# Designing an antibody Fv against anaerobic ribonucleoside-triphosphate reductase

The target is anaerobic ribonucleoside-triphosphate reductase from Clostridiaceae: MKIIKRSGNIESFNLEKIRTSLENCANDVNVTLTEGDIKTILSDILSTLEKTRKDASPTSVYEIRGLIYTILINHKFETLCKAYMFEE

The starting Fv, numbered sequentially along each chain (H: for heavy, L: for light, no prefix for the target): VH: EVKLLESGGGLVKPGGSLKLSCTASGIIIAYKRMSWVRQIPEKRLEWVASIDVQGQAEYPDSVAGRFTISRDNVRNILYLQMSSLRSEDTALYYCARLNLPSYWGQGTLVTVSS VL: DIVMTQAAFSNPVTLGTSASISCRSTKSLQKYDGYNQLYWYLQKPGQSPQLLIYQASHLYSGVPNRFSSSGSGTDFTLRISRVEAEDVGVYYCAQGLEIPRTFGGGTKLEIK

Predicted complex (target, then binder):
């Protein structure tokens, strides 16, 4: 699966980059993410992408950030969500 | 482009005080854990302070009680207030983001000498 | 505190050949997620440190792929497969597992 970046460049989609970003943001705000929390968040991203497309169509950084927002809010990680969304 | 620029270093006598500043651009420090790291020239690096997004600070025992990290989120400036300075505090002081993405300033020299 | 140990000098290397730099910690750096919280930095002459490797094996953005890192737990090695003149400097390992964050003493890379 590919991802369209803000620049318009297309790269391979890499869940490990999302994991790293979440862990760094959690450390920034002193929030504990368990292994289970991270696995659930990543699984929810993938299942949502599969439901919204039938093939290996690219995702985008905007779609991923919107999914992360929704997932973090649903799991009550409001402080982490704020930190993740204001990255840049 | 992210830039971290330290200032406020200089010569100070033992027991004195000094306040370092780090002006940040291209990064909003209000949403990042930020740190100060010092280095005796051509010697080891030593972490000396971090501040998280909620304002909670952490220090090693070597400087605890003498150094205070703080920031001005409106002006995007990180500070290190140093008090009760000792000769072993002589070093080049870096403003740094140690988490990813990684950024380091160029350092400001603090010399503690009688 | 976690102590990070490096030799102060590498064996001098010829340009275009490989170099290896070792780092050892007094405690396993492996986190619950399997990732080792080890970082490699290069400090070129007159410059601030720059990150090369994070989590023991991941190449930081913009770093040439001739840099790599291996190891787990307490023993780690940075490898440079084709040393170039701009690789001269001091290489530091650092741990990100515990407070205080601690650095190795640095290993100076020398060219024959």
């Amino acid at each position: 699966m590919k991802i369209i970046k803000r620049s318009g460049n297309i790269e391979s989609f890499n869940l490990e980059k999302i994991r790293t970003s979440l862990e760094n943001c959690a450390n920034d705000v002193n929030v504990t993410l368990t292994e289970g929390d991270i696995k659930t968040i990543l699984s929810d991203i993938l299942s949502t992408l599969e439901k919204t497309r039938k093939d290996a169509s690219p995702t985008s950084v905007y779609e991923i950030r919107g999914l992360i927002y929704t997932i973090l809010i649903n799991h009550k990680f409001e402080t982490l969500c704020k930190a993740y969304m204001f990255e840049e | 482009e992210v830039k971290l620029l330290e200032s406020g270093g200089g010569l100070v006598k033992p027991g004195g005080s000094l306040k370092l500043s780090c002006t940040a651009s291209g990064i909003i420090i209000a949403y990042k854990r930020m740190s100060w790291v010092r280095q005796i020239p051509e010697k080891r690096l030593e972490w000396v302070a971090s501040i998280d997004v909620q304002g909670q600070a952490e220090y090693p025992d070597s400087v605890a009680g003498r150094f205070t990290i703080s920031r001005d989120n409106v002006r995007n400036i990180l500070y290190l207030q140093m008090s009760s300075l000792r000769s072993e505090d002589t070093a080049l002081y870096y403003c740094a983001r140690l988490n990813l993405p990684s950024y380091w300033g160029q350092g400001t020299l603090v010399t503690v000498s009688s | 505190d976690i102590v990070m140990t490096q030799a102060a000098f590498s064996n001098p290397v010829t340009l275009g050949t490989s170099a290896s730099i070792s780092c050892r910690s007094t405690k396993s750096l492996q986190k619950y997620d399997g990732y080792n919280q080890l970082y490699w930095y290069l400090q070129k002459p007159g410059q601030s440190p720059q990150l090369l490797i994070y989590q023991a094996s991941h190449l930081y953005s913009g770093v040439p792929n001739r840099f790599s890192s291996s190891g787990s737990g307490t023993d780690f090695t940075l490898r440079i497969s084709r040393v170039e003149a701009e690789d001269v400097g001091v290489y530091y390992c650092a741990q990100g597992l515990e407070i205080p964050r601690t650095f190795g003493g640095g290993t100076k890379l020398e060219i024959k």

All structures and effects on binding described here are computed predictions, not measurements.

## CDR-L1, CDR-H1 and CDR-H3

Would L:D33→S be preferred over the starting design for engaging the target?

Prediction: Yes, it binds better and becomes the working design. The aspartate in CDR-L1 sits near another negative charge, target E23. Serine only grazes E35, but E23 now forms a salt bridge with L:K31 and a hydrogen bond with L:Y32. Relieving the repulsion probably outweighs the loss of a backbone hydrogen bond from H:L100 to N24.

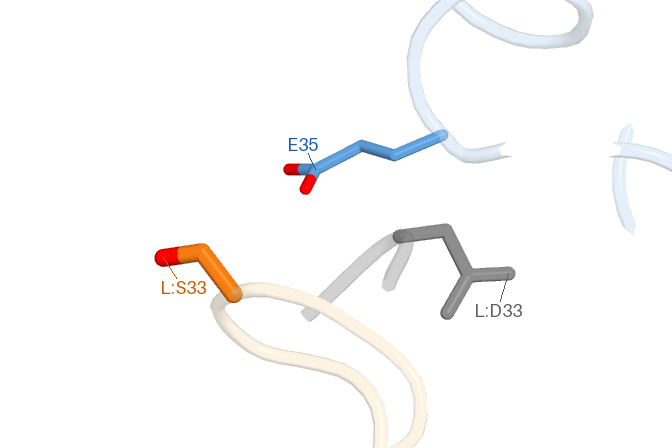
L:D33→S near E35, with the old binder laid onto the new pose: old side chain gray, new one orange, target residues blue. Each close-up shows one of several predicted models, with close polar atoms joined by dashes; some don't hold up in repeat predictions, and the text doesn't count them.

Is binding gained or reduced with H:R33→H?

Prediction: Greatly reduced. This CDR-H1 arginine hydrogen-bonds to the side chain and backbone of N27, packs against N27 and D28, and bonds to D28 through its own backbone. With histidine, the Fv cannot be placed reliably, perhaps because the shorter side chain cannot span that network.

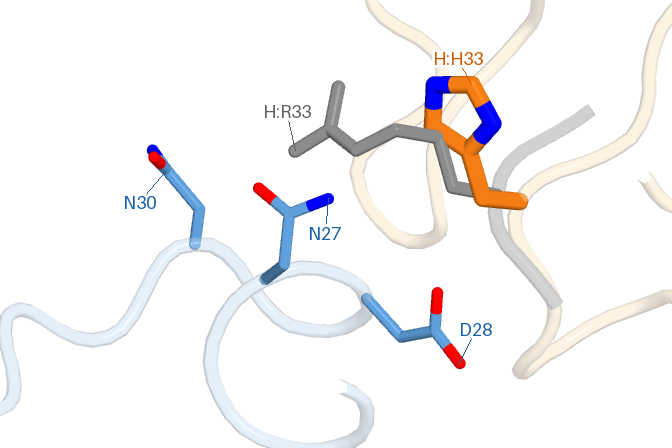
H:R33→H with target N27, D28 and N30.

Following H:N99→I, H:L100→F and L:Y32→I, how does the binder compare with the working design?

Prediction: It binds far worse. In CDR-H3, H:N99 hydrogen-bonds to N27 and D28 while H:L100 rests on N24; L:Y32 bonds to E23. Isoleucine side chains cannot supply those bonds, but with no dependable pose and three changes at once, the blame cannot be assigned.

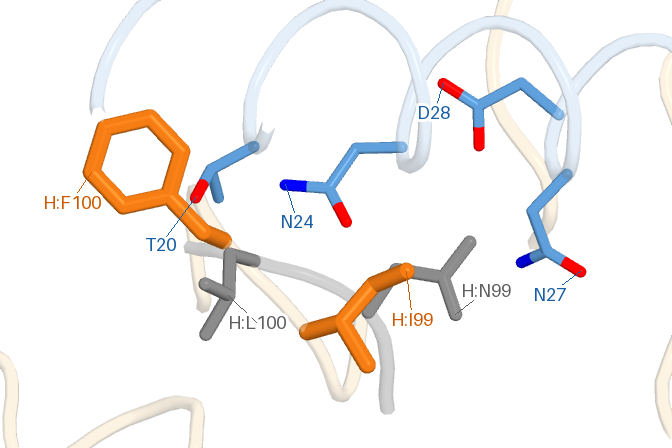
H:N99→I and H:L100→F with target T20, N24, N27 and D28.

Might H:L100→S be expected to weaken binding?

Prediction: Yes, poorer binding is expected. Leucine's packing against N24 gives way to a backbone hydrogen bond, and neighbouring H:N99 loses its bond to D28. Serine may be too small to brace the loop against the target helix.

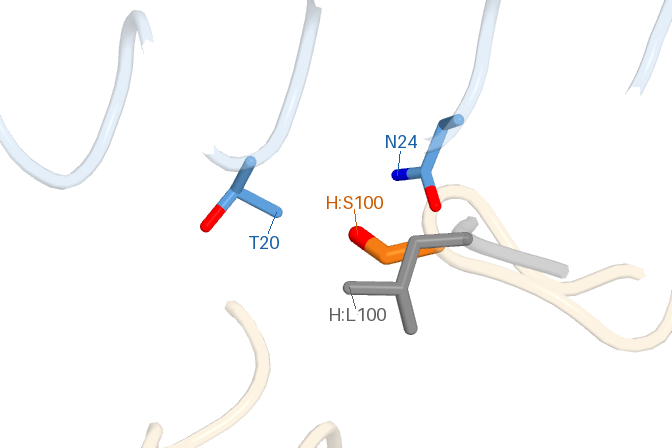
H:L100→S beside target T20 and N24.

## The light chain beside target R19 and T20

Is the L:Y35→I version a better binder than the working design?

Prediction: No, it is a much poorer one. The CDR-L1 tyrosine lies against R19, and isoleucine yields no trustworthy bound arrangement. A flat aromatic ring plausibly suits arginine better than a branched aliphatic group does.

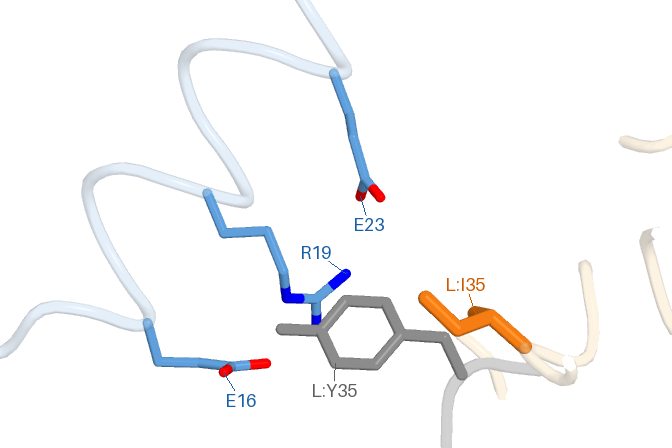
L:Y35→I with target E16, R19 and E23.

Would L:Y54→R be preferred over the working design?

Prediction: No, the working design binds better. At this framework position, arginine keeps tyrosine's packing against T20 and adds a hydrogen bond to it, while L:Y35 gains one to E16. However, the salt bridge from L:K31 to E23 disappears, and the new bonds apparently do not cover the costs.

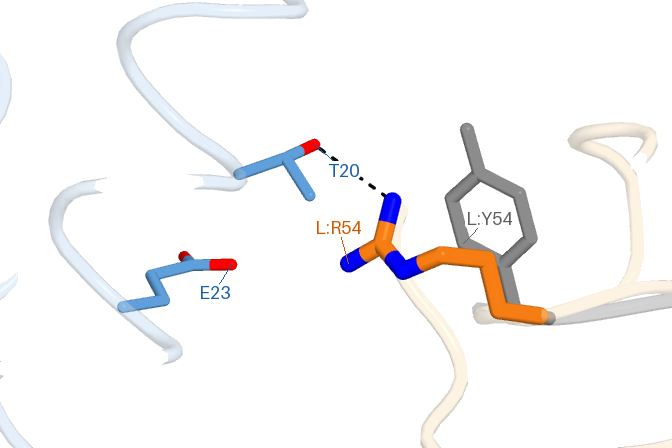
L:Y54→R beside target T20 and E23.

Does L:Y35→P strengthen or weaken binding?

Prediction: It weakens it. Proline hardly reaches R19, where tyrosine packs, and E23 loses its links to both L:K31 and L:Y32. Besides removing the aromatic ring, proline may constrain the loop that presents those neighbours.

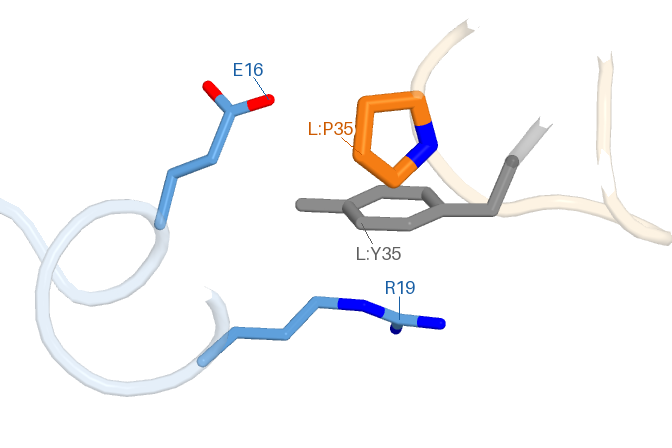
L:Y35→P near target E16 and R19.

## Around target D28 and along the helix

After H:D52→N, H:R97→K and H:N99→I, how does binding compare?

Prediction: It is far worse. In the working design, H:D52 of CDR-H2 skims D28 and N30, H:R97 of CDR-H3 forms a salt bridge with D28, and H:N99 bonds to N27 and D28. The new design's placement is uncertain. Disturbing several partners of D28 together is a likely cause, even though lysine keeps the positive charge.

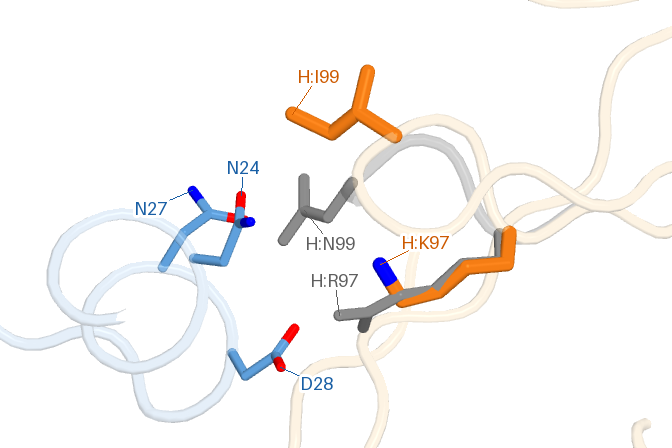
H:N99→I and H:R97→K laid onto the earlier design's pose, with target N24, N27 and D28.

Might the H:V53→L design bind more poorly?

Prediction: Yes, much more poorly. This CDR-H2 valine nestles against D28 and V29 and makes a backbone-to-backbone hydrogen bond with D28. No convincing complex emerges with leucine. Where two backbones approach so closely, even one extra carbon and a shifted branch may not fit.

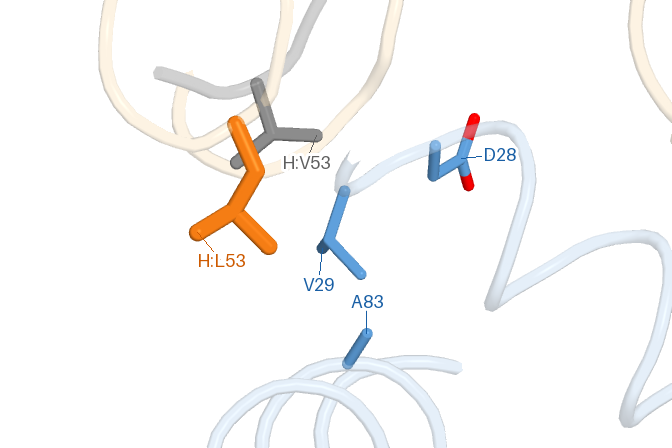
H:V53→L with target D28, V29 and A83.

Do H:L100→F, L:Y35→R and L:Q55→E make a better binder?

Prediction: No, a far poorer one. The original residues pack against N24, pack against R19 and brush T20, respectively. The new pose is too uncertain to interpret, but arginine near R19 and a CDR-L2 glutamate near E23 could each bring like charges together, and phenylalanine could crowd N24.

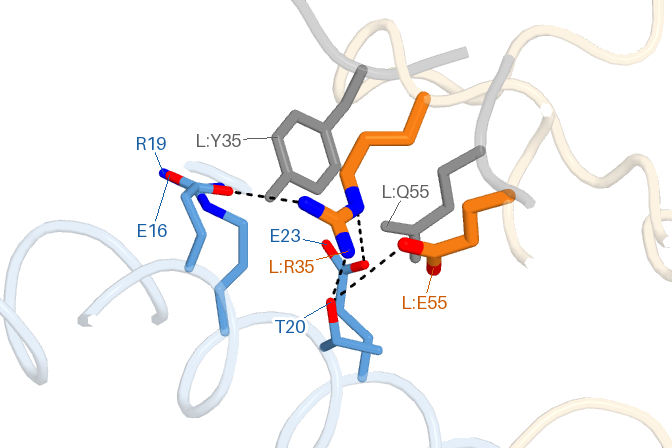
L:Y35→R and L:Q55→E with target E16, R19, T20 and E23.

Would H:D52→A be preferred over the working design?

Prediction: Yes, it binds better, and the substitution joins L:D33→S in the working design. Alanine, like aspartate, makes only glancing contact with D28 and N30, so the changes lie elsewhere. Hydrogen bonds form from H:R33 to N30, from the H:L100 backbone to N24 and from L:Y35 to E16, although L:K31 loses its salt bridge. A small, uncharged residue beside acidic D28 may let the surrounding loops settle.

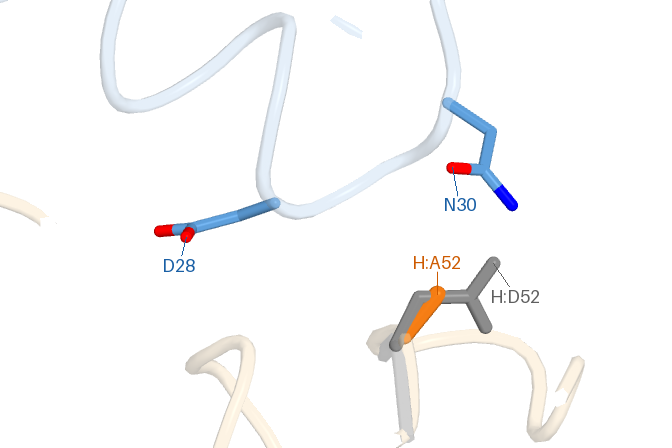
H:D52→A beside target D28 and N30.

## The heavy chain, from the target's tail to N30

Is binding gained or reduced with H:I28→T, H:E58→N and H:S102→Q?

Prediction: Gained, and all three are carried forward. In CDR-H1, threonine keeps isoleucine's packing against F86 and adds side-chain and backbone hydrogen bonds to E88. H:N99 also gains packing against N27. Positions H:58 and H:102 make no lasting target contact before or after, but their share in the gain cannot be separated from threonine's.

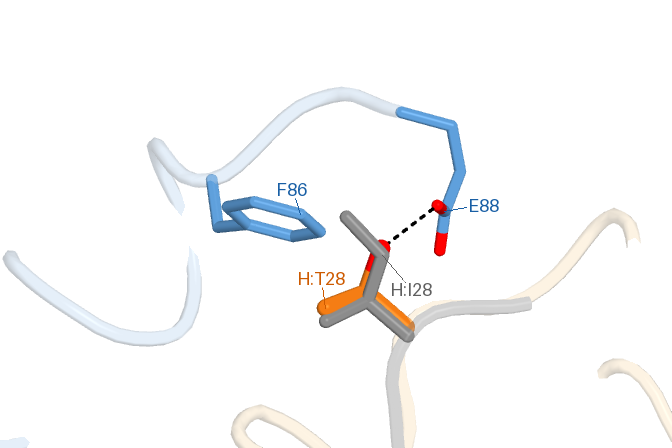
H:I28→T with target F86 and E88.

Following H:N99→Y, how does the binder compare with the working design?

Prediction: It binds far worse. Asparagine packs against N24 and N27 and bonds to N27 and D28, whereas tyrosine only leans on N27. H:R33 also loses a bond to N27, and H:T28 loses its F86 packing and backbone bond to E88. The bulky ring seems to unsettle the heavy chain, despite a new salt bridge from H:K32 to E87.

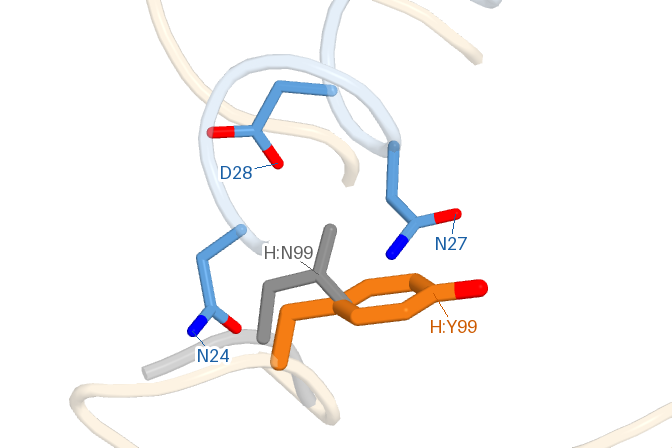
H:N99→Y with target N24, N27 and D28.

Might H:G26→L, H:T28→I and H:R97→Y be expected to weaken binding?

Prediction: Yes, severely. Glycine's faint contact with E88, threonine's hold on F86 and E88, and arginine's salt bridge to D28 all vanish, and none of the replacements engages the target steadily. The Fv shifts, costing contacts with N24 and E16 too. Since earlier designs tolerate H:I28, the lost salt bridge is a reasonable suspect, though it is not tested alone.

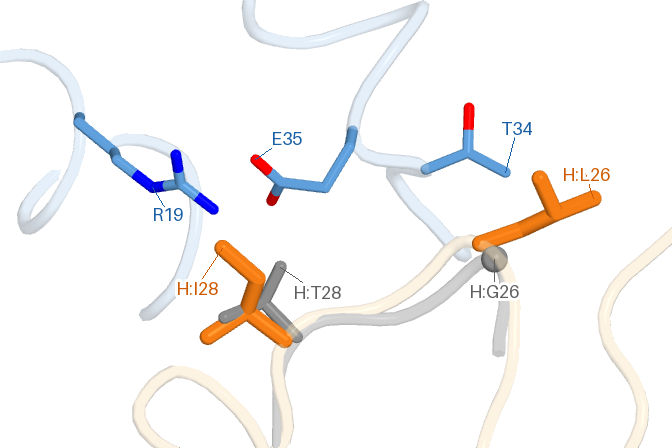
H:T28→I and H:G26→L, with the old binder laid onto the new pose and target R19, T34 and E35 drawn.

Is the H:A52→N version a better binder?

Prediction: No, it is much poorer. Both residues scarcely meet D28 and N30, but with asparagine the bond from H:R33 to N30 is lost. Alanine outperforms both aspartate and neutral asparagine, which suggests that small size matters here beyond charge. The contacts alone do not explain so large a drop.

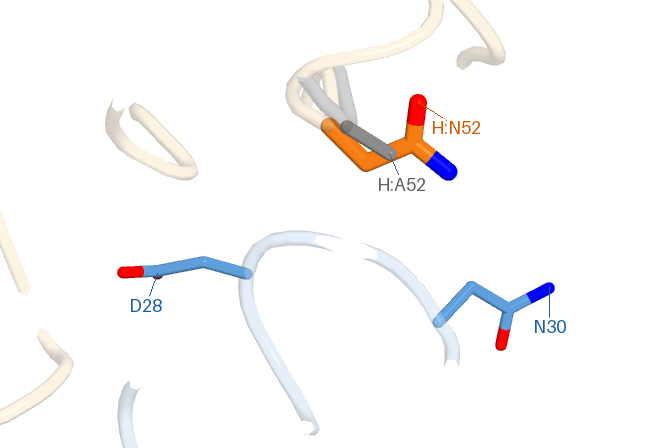
H:A52→N beside target D28 and N30.

## The flanks: CDR-L1 and CDR-H2

Would L:K31→R be preferred for engaging the target?

Prediction: No, the two bind about equally, and lysine stays. In the working design, this CDR-L1 lysine has no persistent target contact, while arginine forms a salt bridge with E23. The cost of ordering and desolvating the side chain may cancel that benefit.

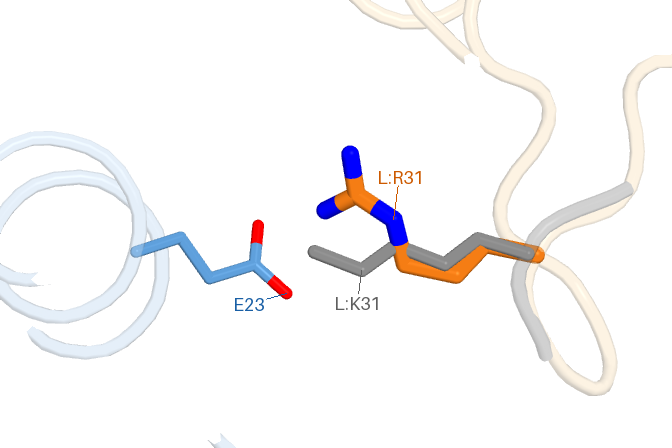
L:K31→R beside target E23.

Is binding gained or reduced with H:Q54→Y, H:Q56→N and L:Y32→K?

Prediction: Reduced. In CDR-H2, tyrosine packs against V29 and T79 but gives up glutamine's bond to the V29 backbone, and the shorter H:N56 no longer bonds to N30. Lysine keeps neither L:Y32's bonds to R19 and E23 nor its packing against E35 and I38. L:S33 picks up E35, but L:Y35 loses some contact with E16 and R19. Together, the losses probably outweigh the new packing.

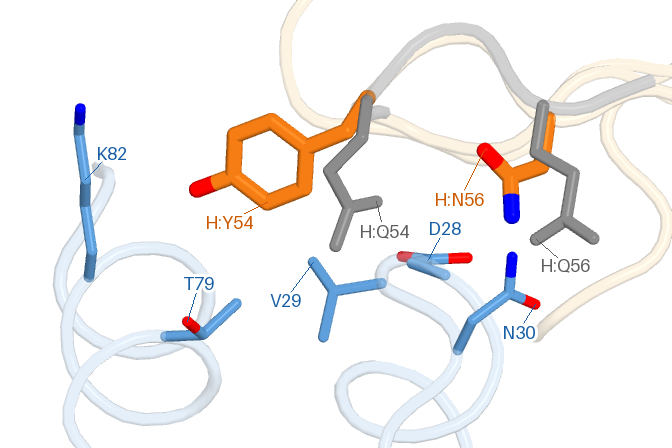
H:Q54→Y and H:Q56→N with target D28, V29, N30, T79 and K82.

## The whole interface

The best design carries L:D33→S, H:D52→A, H:I28→T, H:E58→N and H:S102→Q. Its interface is modelled with confidence, and it is predicted to bind far better than the start.

Its sequence: VH: EVKLLESGGGLVKPGGSLKLSCTASGITIAYKRMSWVRQIPEKRLEWVASIAVQGQANYPDSVAGRFTISRDNVRNILYLQMSSLRSEDTALYYCARLNLPQYWGQGTLVTVSS VL: DIVMTQAAFSNPVTLGTSASISCRSTKSLQKYSGYNQLYWYLQKPGQSPQLLIYQASHLYSGVPNRFSSSGSGTDFTLRISRVEAEDVGVYYCAQGLEIPRTFGGGTKLEIK

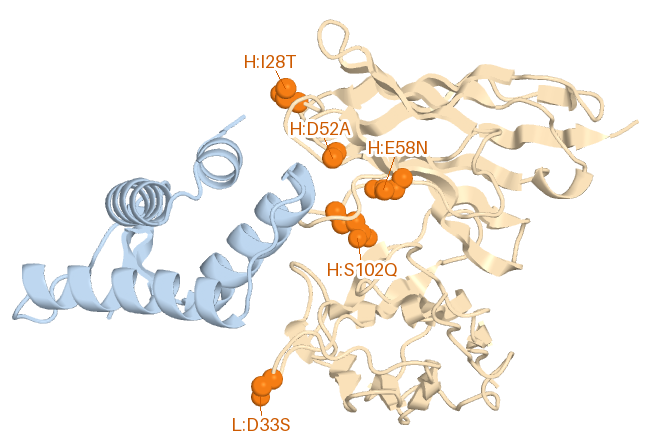
The final complex, with the target pale blue, the binder pale orange and side chains that differ from the start as orange spheres.

The predictions favor a closely fitted polar network around target N24 to N30. H:R33 and H:N99 supply hydrogen bonds, H:R97 pairs with D28, and H:V53 and H:L100 provide aliphatic packing. Glutamines at H:54 and H:56 reach V29 and N30, while H:52 does best as a small alanine.

On the flanks, they favor tyrosines at L:32, L:35 and L:54 along the surface bearing E16, R19, T20 and E23, with a neutral serine at L:33. At the target's tail, the preferred design packs H:Y31 and H:T28 against F86, with the threonine also bonding to E88.

They disfavor acidic residues beside E23 or D28, extra bulk at H:52, H:53 or H:99, a shorter side chain at H:33, and loss of the aromatic ring at L:35. An added hydrogen bond or salt bridge does not by itself improve predicted binding, so judge each substitution by what happens to its neighbours too.